Interviewer: The target is the uncharacterized 21.2 kDa protein of the psbX-ycf33 intergenic region in Cyanophora paradoxa: MKTTKSFIIIWTFIGFLLNLLALFTPFELPLFDIADKTNTTYLRMGISFQVASNLFISCVSGATPAKYAQILYLIIGIFGEPLYMTGNSYDMTQDPSWGYVIGSFGASERAGEKAFEKKLSLLNILISSYSGLFVIHAYGAIGLLLHSKSWEHWKSYLIMYSLIPLPSQLVMIFLTSILAFLFRKILD

The starting binder is a nanobody, numbered sequentially rather than by an antibody scheme: QLQLVESGGGLVQAGGSMRLSCAASGSISGYFMGWHRQAPGKQRELVAAIYVGATLYDDSVKGRFTISRDNTKNTVYLQMNSLKVEDTAVYYCAREGNFPPLWDYWGQGTQVTVSS

Modelled complex:
Amino acid sequence: MKTTKSFIIIWTFIGFLLNLLALFTPFELPLFDIADKTNTTYLRMGISFQVASNLFISCVSGATPAKYAQILYLIIGIFGEPLYMTGNSYDMTQDPSWGYVIGSFGASERAGEKAFEKKLSLLNILISSYSGLFVIHAYGAIGLLLHSKSWEHWKSYLIMYSLIPLPSQLVMIFLTSILAFLFRKILD
Amino acid sequence: QLQLVESGGGLVQAGGSMRLSCAASGSISGYFMGWHRQAPGKQRELVAAIYVGATLYDDSVKGRFTISRDNTKNTVYLQMNSLKVEDTAVYYCAREGNFPPLWDYWGQGTQVTVSS
């Protein structure tokens, strides 16, 4: 596929806007605490939407616009929002979630390449999207391991960062893969 | 802007208990909430975190501290039992922010002093 500068710019901007939309989307999934059914706990769907949007852009427009959208999002996030001064001793680069950030770039590459390697089909888009999701969580799990002091510490991180959002990510990616397939049929 | 206000700190003898509270001016539902501490001359460290139904504790406080929250009051608690002199620090409440950094919103902190 021949990719023009205009195509890359447009889809980079679309990907960036979807990342911003995920941050400001107020929808939450109600979950009940097993020990206290009266104190309803909510799962913010924005993180799941952000992951699904990145994989969608990768499958529709390719790895390059998806990666650029992630870069633009990080740049705007660092300079466009108030930077938190957490004190002289807290290093933002030691945040346990950085493996997920690195994984997002790898997922864009993986999903974008796979989505365009074979003839367009819904199955190929699904495989591409879920392979990207695996990359995100694999890098994330490795990053959490590097920040963990013990096996139990790592398990707690993994539950918090991967397992709790994973079911919603699986559902949203299924839906966005269908949408990506439809967009690809129209654009191709 | 989200505001986080810690309370409940003070002086306590070793072996004692103390409960910290963190009142938020906005919703805490669906966010990582955590307690960090910073001893004089040391780096701020995560003590405990809660997300949805999962909790995480630093190994030095596991079994002694319990993090909890009340989403209806937008309040996070840290129950500290069997306090040790090395637990002496300023304790900060934090909420997950936008990606990245993970912890965007911080309280002013409350002093906890454990005397022998």

Where does it sit?

Designer: All the structures and binding effects here are computed predictions, not measurements. The binder's CDR2 lies against the target helix bearing Tyr157, Met160 and Ile164. CDR1 reaches that helix and a target strand at Tyr42 and Arg44, while CDR3 spreads across target Leu23, Tyr73, Tyr90 and Trp98.

Interviewer: Compared with the starting sequence, does P101I improve binding?

Designer: No, predicted binding declines sharply. Pro101 in CDR3 rests against target Met92, whereas the mutant cannot be placed reliably on the target. Proline's rigid ring may hold the loop in shape.

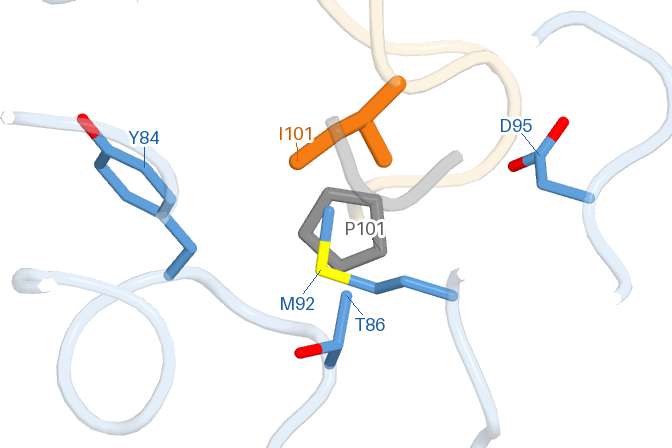
P101I, with the old side chain gray, the new one orange, and target Tyr84, Thr86, Met92 and Asp95 blue. Throughout, dashed lines are the polar contacts of just the one model drawn; the description keeps to bonds found in a majority of the models.

Interviewer: Does N98G hurt binding?

Designer: Yes, the prediction is that it probably does. Asn98 in CDR3 touches target Leu23, while glycine only grazes target Arg44, Ile47 and Gln50. Removing the side chain may cost packing and loosen the loop.

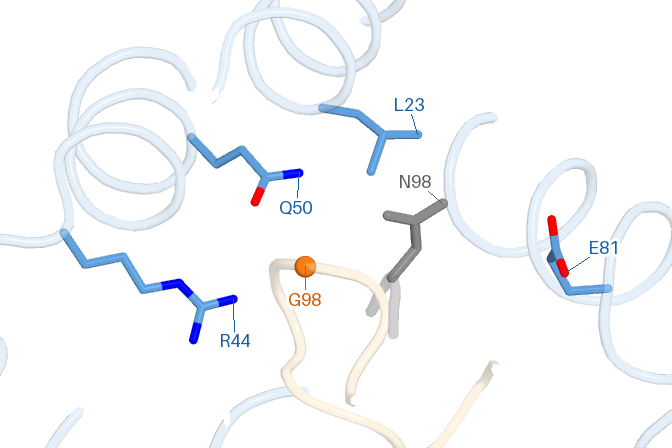
N98G beside target Leu23, Arg44, Gln50 and Glu81.

Interviewer: Does the F32R mutant bind less well than the parent sequence, our best so far?

Designer: No, it is predicted to bind far better, and becomes the parent sequence. In CDR1, arginine lies against target Met160 and Tyr161 as phenylalanine did, plausibly using its long hydrocarbon stem. CDR3 gains contacts with target Leu23 and Gly77 but loses a salt bridge to target Arg44. These changes don't readily explain so large a gain.

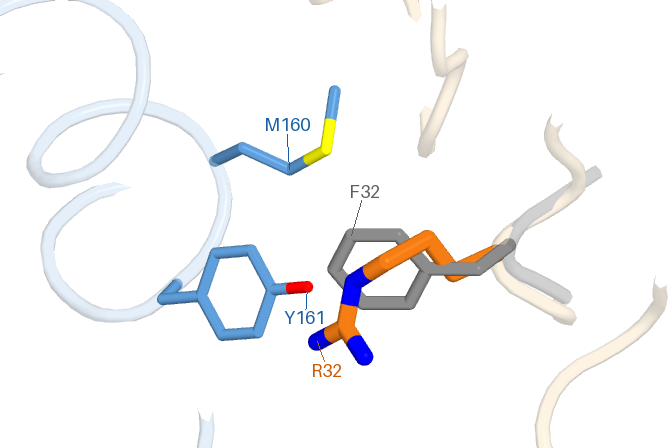
F32R beside target Met160 and Tyr161.

Interviewer: Gain, loss or no change from N98W?

Designer: Probably a loss, as modelled. The binder's Asn98 now hydrogen-bonds to target Arg44 besides touching Leu23. Tryptophan gives up that bond and covers target Leu20, Leu23, Tyr73, Ile76 and Gly77. Binder Phe99 and Pro100 lose contacts on the same patch, so the ring may simply displace its neighbors.

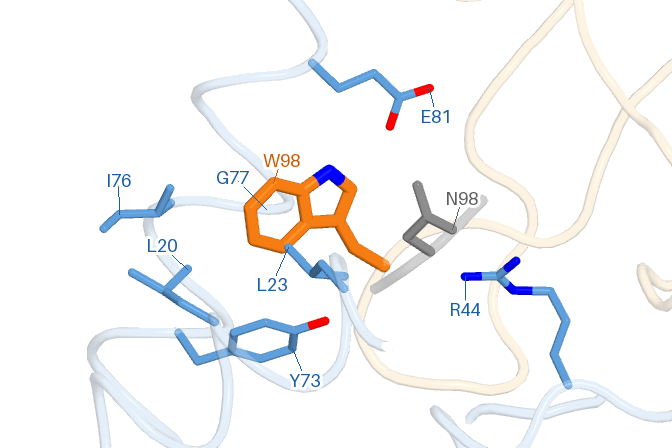
N98W among target Leu20, Leu23, Arg44, Tyr73, Ile76 and Gly77.

Interviewer: Does D58Y improve on the parent sequence?

Designer: No, predicted binding probably declines. Asp58 in CDR2 forms a salt bridge with target Lys149. Tyrosine hydrogen-bonds to that lysine and touches target His153, but the binder shifts. A neutral ring seems a poor substitute for the charge pair.

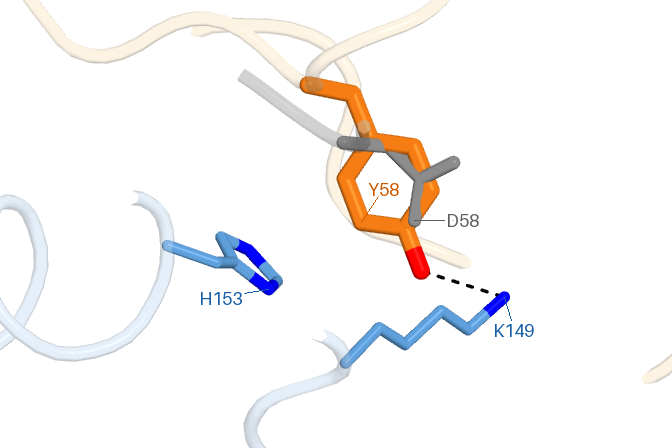
D58Y beside target Lys149 and His153.

Interviewer: Does N98D hurt binding?

Designer: No, computed binding is essentially unchanged. Aspartate turns the hydrogen bond with target Arg44 into a salt bridge. However, the binder moves and its Phe99 loses packing against target Leu23 and Tyr73, which may cancel any benefit.

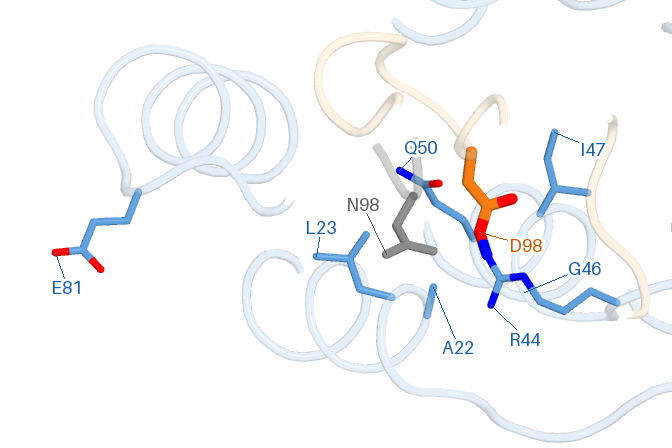
N98D near target Leu23, Arg44, Ile47 and Glu81.

Interviewer: Does the D104G mutant bind less well than the parent sequence?

Designer: No, it is predicted to bind better, and the mutation is carried forward with F32R. Asp104 in CDR3 touches target Leu83, sharing a backbone hydrogen bond, but also sits against the negatively charged target Glu81. Glycine hardly reaches that glutamate. Relief from charge repulsion plausibly outweighs the lost contacts.

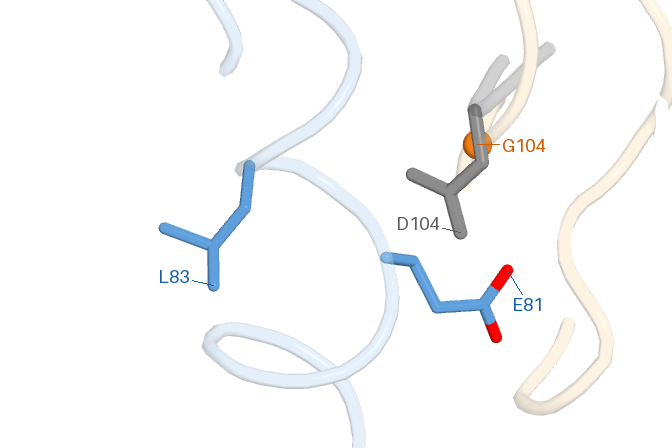
D104G beside target Glu81 and Leu83.

Interviewer: Gain, loss or no change from Y51E?

Designer: A large predicted loss. Tyr51 in CDR2 lies against target Met160 and Ile164, and glutamate touches both too. Pressing a charge against these nonpolar side chains may be costly, because it sheds water without finding a partner.

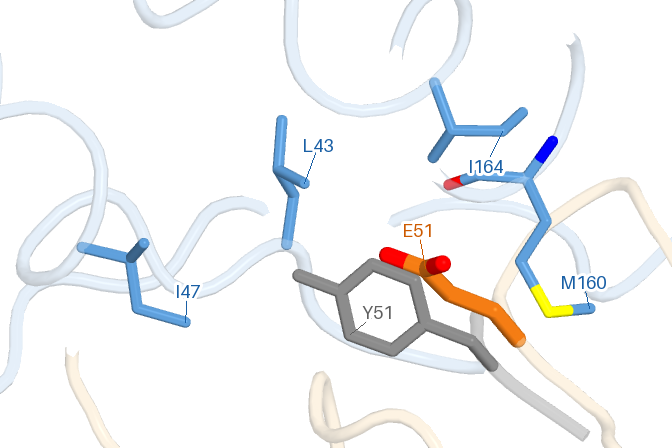
Y51E near target Leu43, Ile47, Met160 and Ile164.

Interviewer: Does Y51N improve binding over the parent sequence?

Designer: No, predicted binding is on a par, so tyrosine stays. The smaller, neutral asparagine keeps target Met160 and lets go of Ile164, while binder Glu96 regains its salt bridge with target Arg44. The aromatic ring appears dispensable.

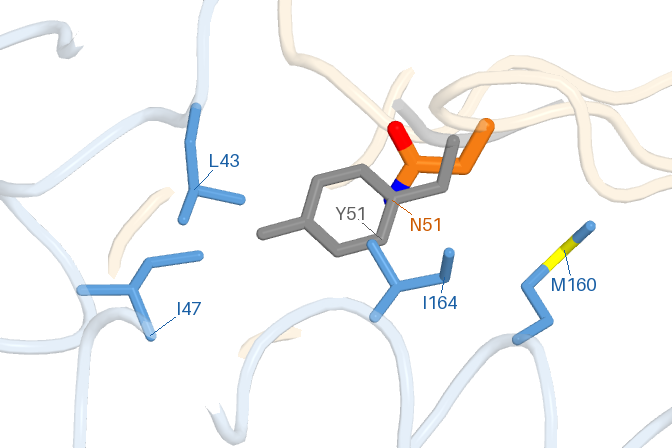
Y51N near target Leu43, Ile47, Met160 and Ile164.

Interviewer: Does R32L hurt binding?

Designer: Yes, it is expected to hurt badly. Binder Arg32 spans target Met160 and Tyr161, but leucine reaches only Met160, and the binder repositions. Phenylalanine touched both and still fared much worse than arginine, so the charged tip may matter as well as reach.

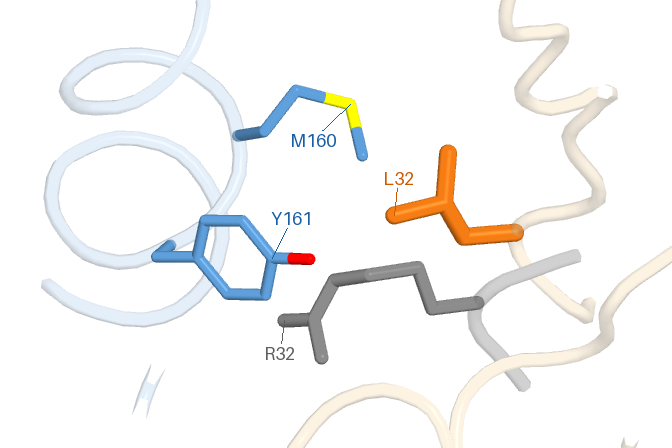
R32L beside target Met160 and Tyr161.

Interviewer: Does the L56A mutant bind less well than the parent sequence?

Designer: Yes, less well in the prediction. Leu56 in CDR2 nestles against target Ser156, Tyr157 and Met160. Alanine keeps the first two but falls short of the methionine, suggesting that this stretch of helix rewards hydrophobic bulk.

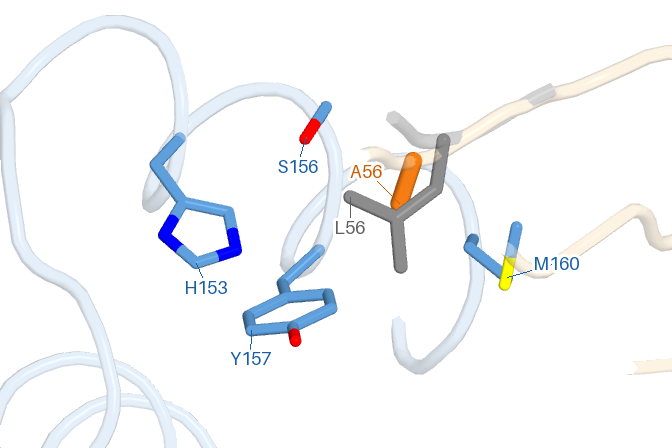
L56A beside target His153, Ser156, Tyr157 and Met160.

Interviewer: Gain, loss or no change from L102T?

Designer: No real change is predicted. Leu102 in CDR3 contacts target Met92, Asp95, Trp98 and Val101, and threonine retains only the first two. Either the others contribute little, or gains elsewhere, including a salt bridge from binder Glu96, compensate.

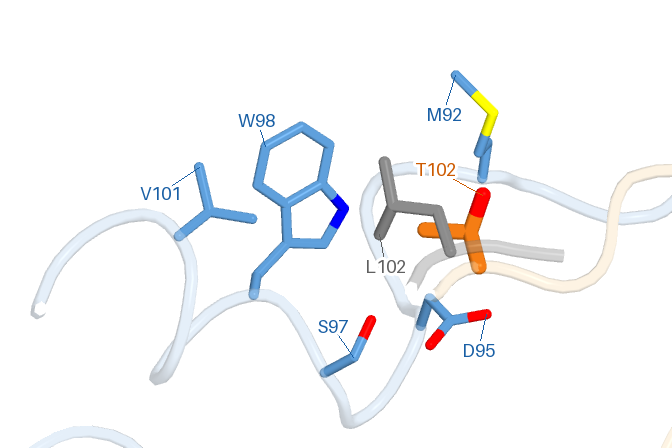
L102T among target Met92, Asp95, Trp98 and Val101.

Interviewer: Against the parent sequence, is binding improved by A54L?

Designer: No, modelled binding is about level. Ala54 in CDR2 touches target Ile164, and leucine adds target Ile34. Nearby, binder Val52 loses target Leu43, so the mutation may just trade one hydrophobic contact for another.

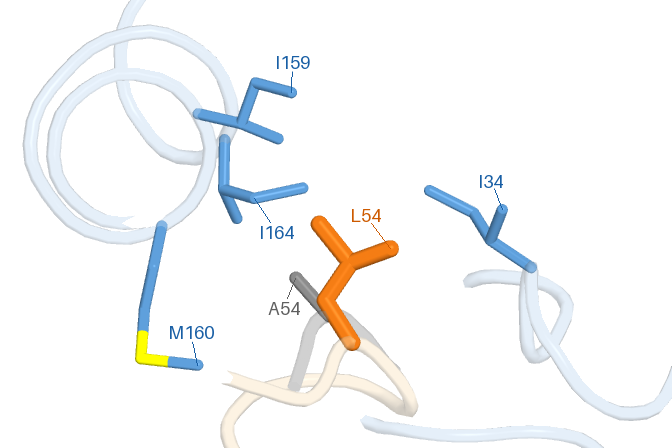
A54L near target Ile34, Ile159, Met160 and Ile164.

Interviewer: Does V52P hurt binding?

Designer: Yes, predicted binding falls steeply. Val52 in CDR2 bridges target Leu43 on the strand and Ile164 on the helix. Proline touches only the strand, at Tyr42 and Leu43, and the binder shifts, its Arg32 losing target Tyr161. Proline's constrained backbone may distort this loop.

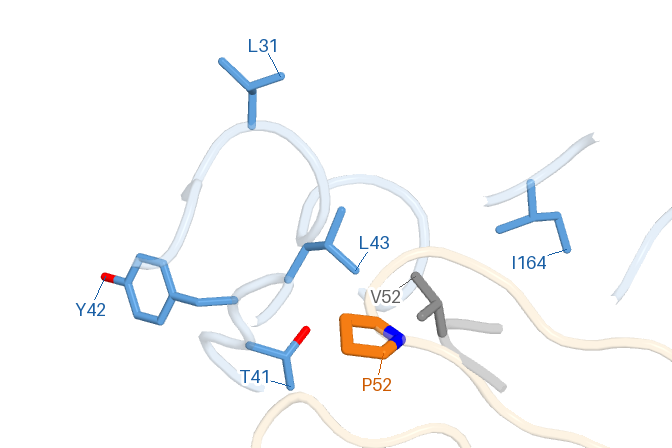
V52P near target Thr41, Tyr42, Leu43 and Ile164.

Interviewer: Does the N98Y mutant bind less well than the parent sequence?

Designer: No, it is expected to bind about as well. In this parent sequence, Asn98 touches target Phe24 and makes a backbone hydrogen bond to target Glu81. Tyrosine instead meets target Leu23, Tyr73 and Gly77, while binder Phe99 loses target Leu20 and Leu23. As with tryptophan, a ring here seems to compete with its neighbor.

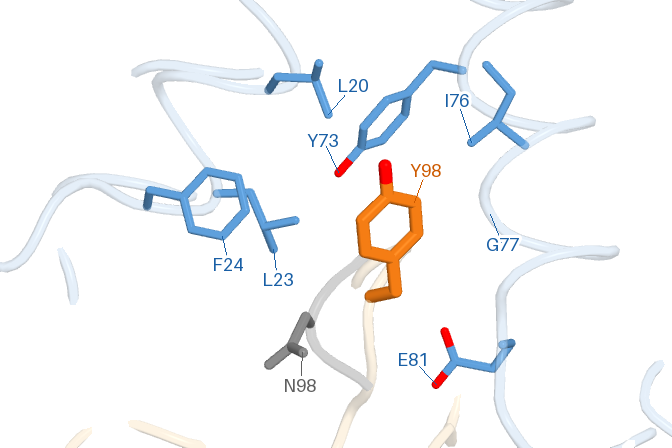
N98Y among target Leu23, Phe24, Tyr73, Gly77 and Glu81.

Interviewer: Gain, loss or no change from V52W?

Designer: A slight computed loss. Tryptophan keeps valine's contact with target Ile164 and exchanges target Leu43 for Leu31 and Thr41. It still links strand and helix, which may be why it costs less than proline.

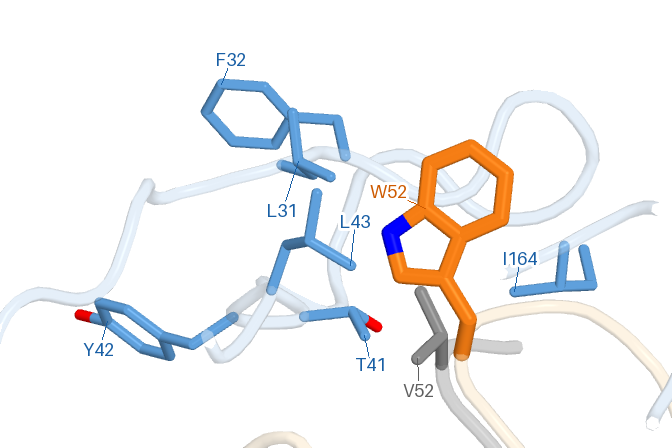
V52W near target Leu31, Thr41, Leu43 and Ile164.

Interviewer: Does P100L improve on the parent sequence?

Designer: Yes, predicted binding improves, and the mutation is kept. Pro100 in CDR3 touches only target Ile47 in the parent sequence. Leucine settles against the target helix at Tyr73, Leu74 and Gly77, and binder Phe99 gains a backbone hydrogen bond to Tyr73. Having no side chain, Gly77 plausibly leaves a hollow for leucine to fill.

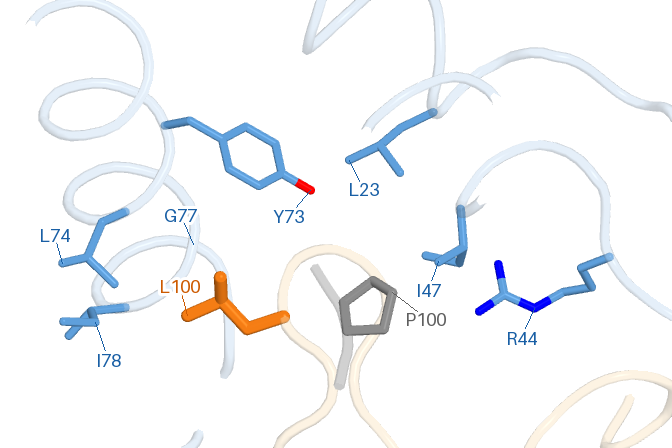
P100L near target Ile47, Tyr73, Leu74 and Gly77.

Interviewer: Does Y51D hurt binding?

Designer: No, predicted binding hardly moves, and tyrosine stays. Like asparagine, aspartate keeps target Met160 and releases Ile164. Negative charge alone therefore cannot explain the glutamate result. Glutamate's extra length may push its charge onto the hydrophobic surface, though the two mutants have different parent sequences.

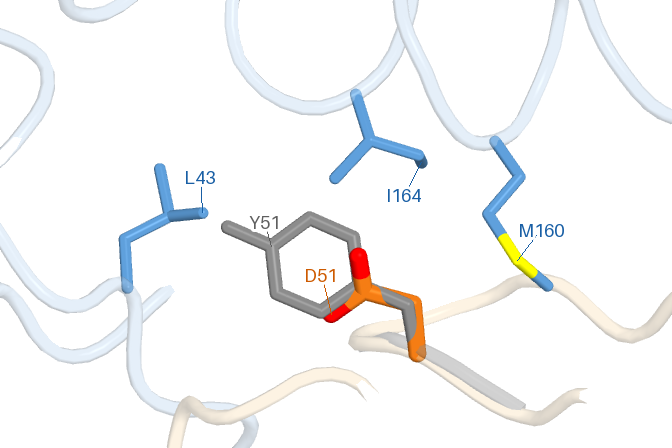
Y51D near target Leu43, Met160 and Ile164.

Interviewer: Which design is best overall?

Designer: The one carrying F32R, P100L and D104G. It is predicted to bind far better than the start, with a confidently modelled interface: QLQLVESGGGLVQAGGSMRLSCAASGSISGYRMGWHRQAPGKQRELVAAIYVGATLYDDSVKGRFTISRDNTKNTVYLQMNSLKVEDTAVYYCAREGNFLPLWGYWGQGTQVTVSS

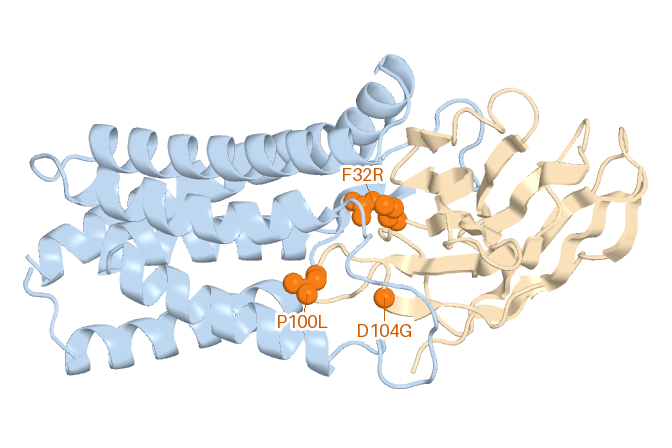
The whole final complex, with the target pale blue, the binder pale orange and the side chains that differ from the start as orange spheres.

Interviewer: What does this target want from a binder?

Designer: The predictions favor covering the target helix around Met160, Tyr161 and Ile164, with arginine at binder position 32, a compact valine at 52 and leucine's bulk at 56. They probably also favor aspartate at 58, paired with target Lys149. In CDR3, they favor leucine at 100 against the target's Tyr73 helix, proline at 101, and glycine rather than an acid at 104, beside target Glu81.

They disfavor proline at binder position 52, leucine at 32, isoleucine at 101 and glutamate at 51, although 51 accepts shorter polar residues and 102 accepts threonine. Extra bulk at 54 or 98 reaches more of the target but brings no predicted gain, so a new contact is best weighed against what its neighbors lose.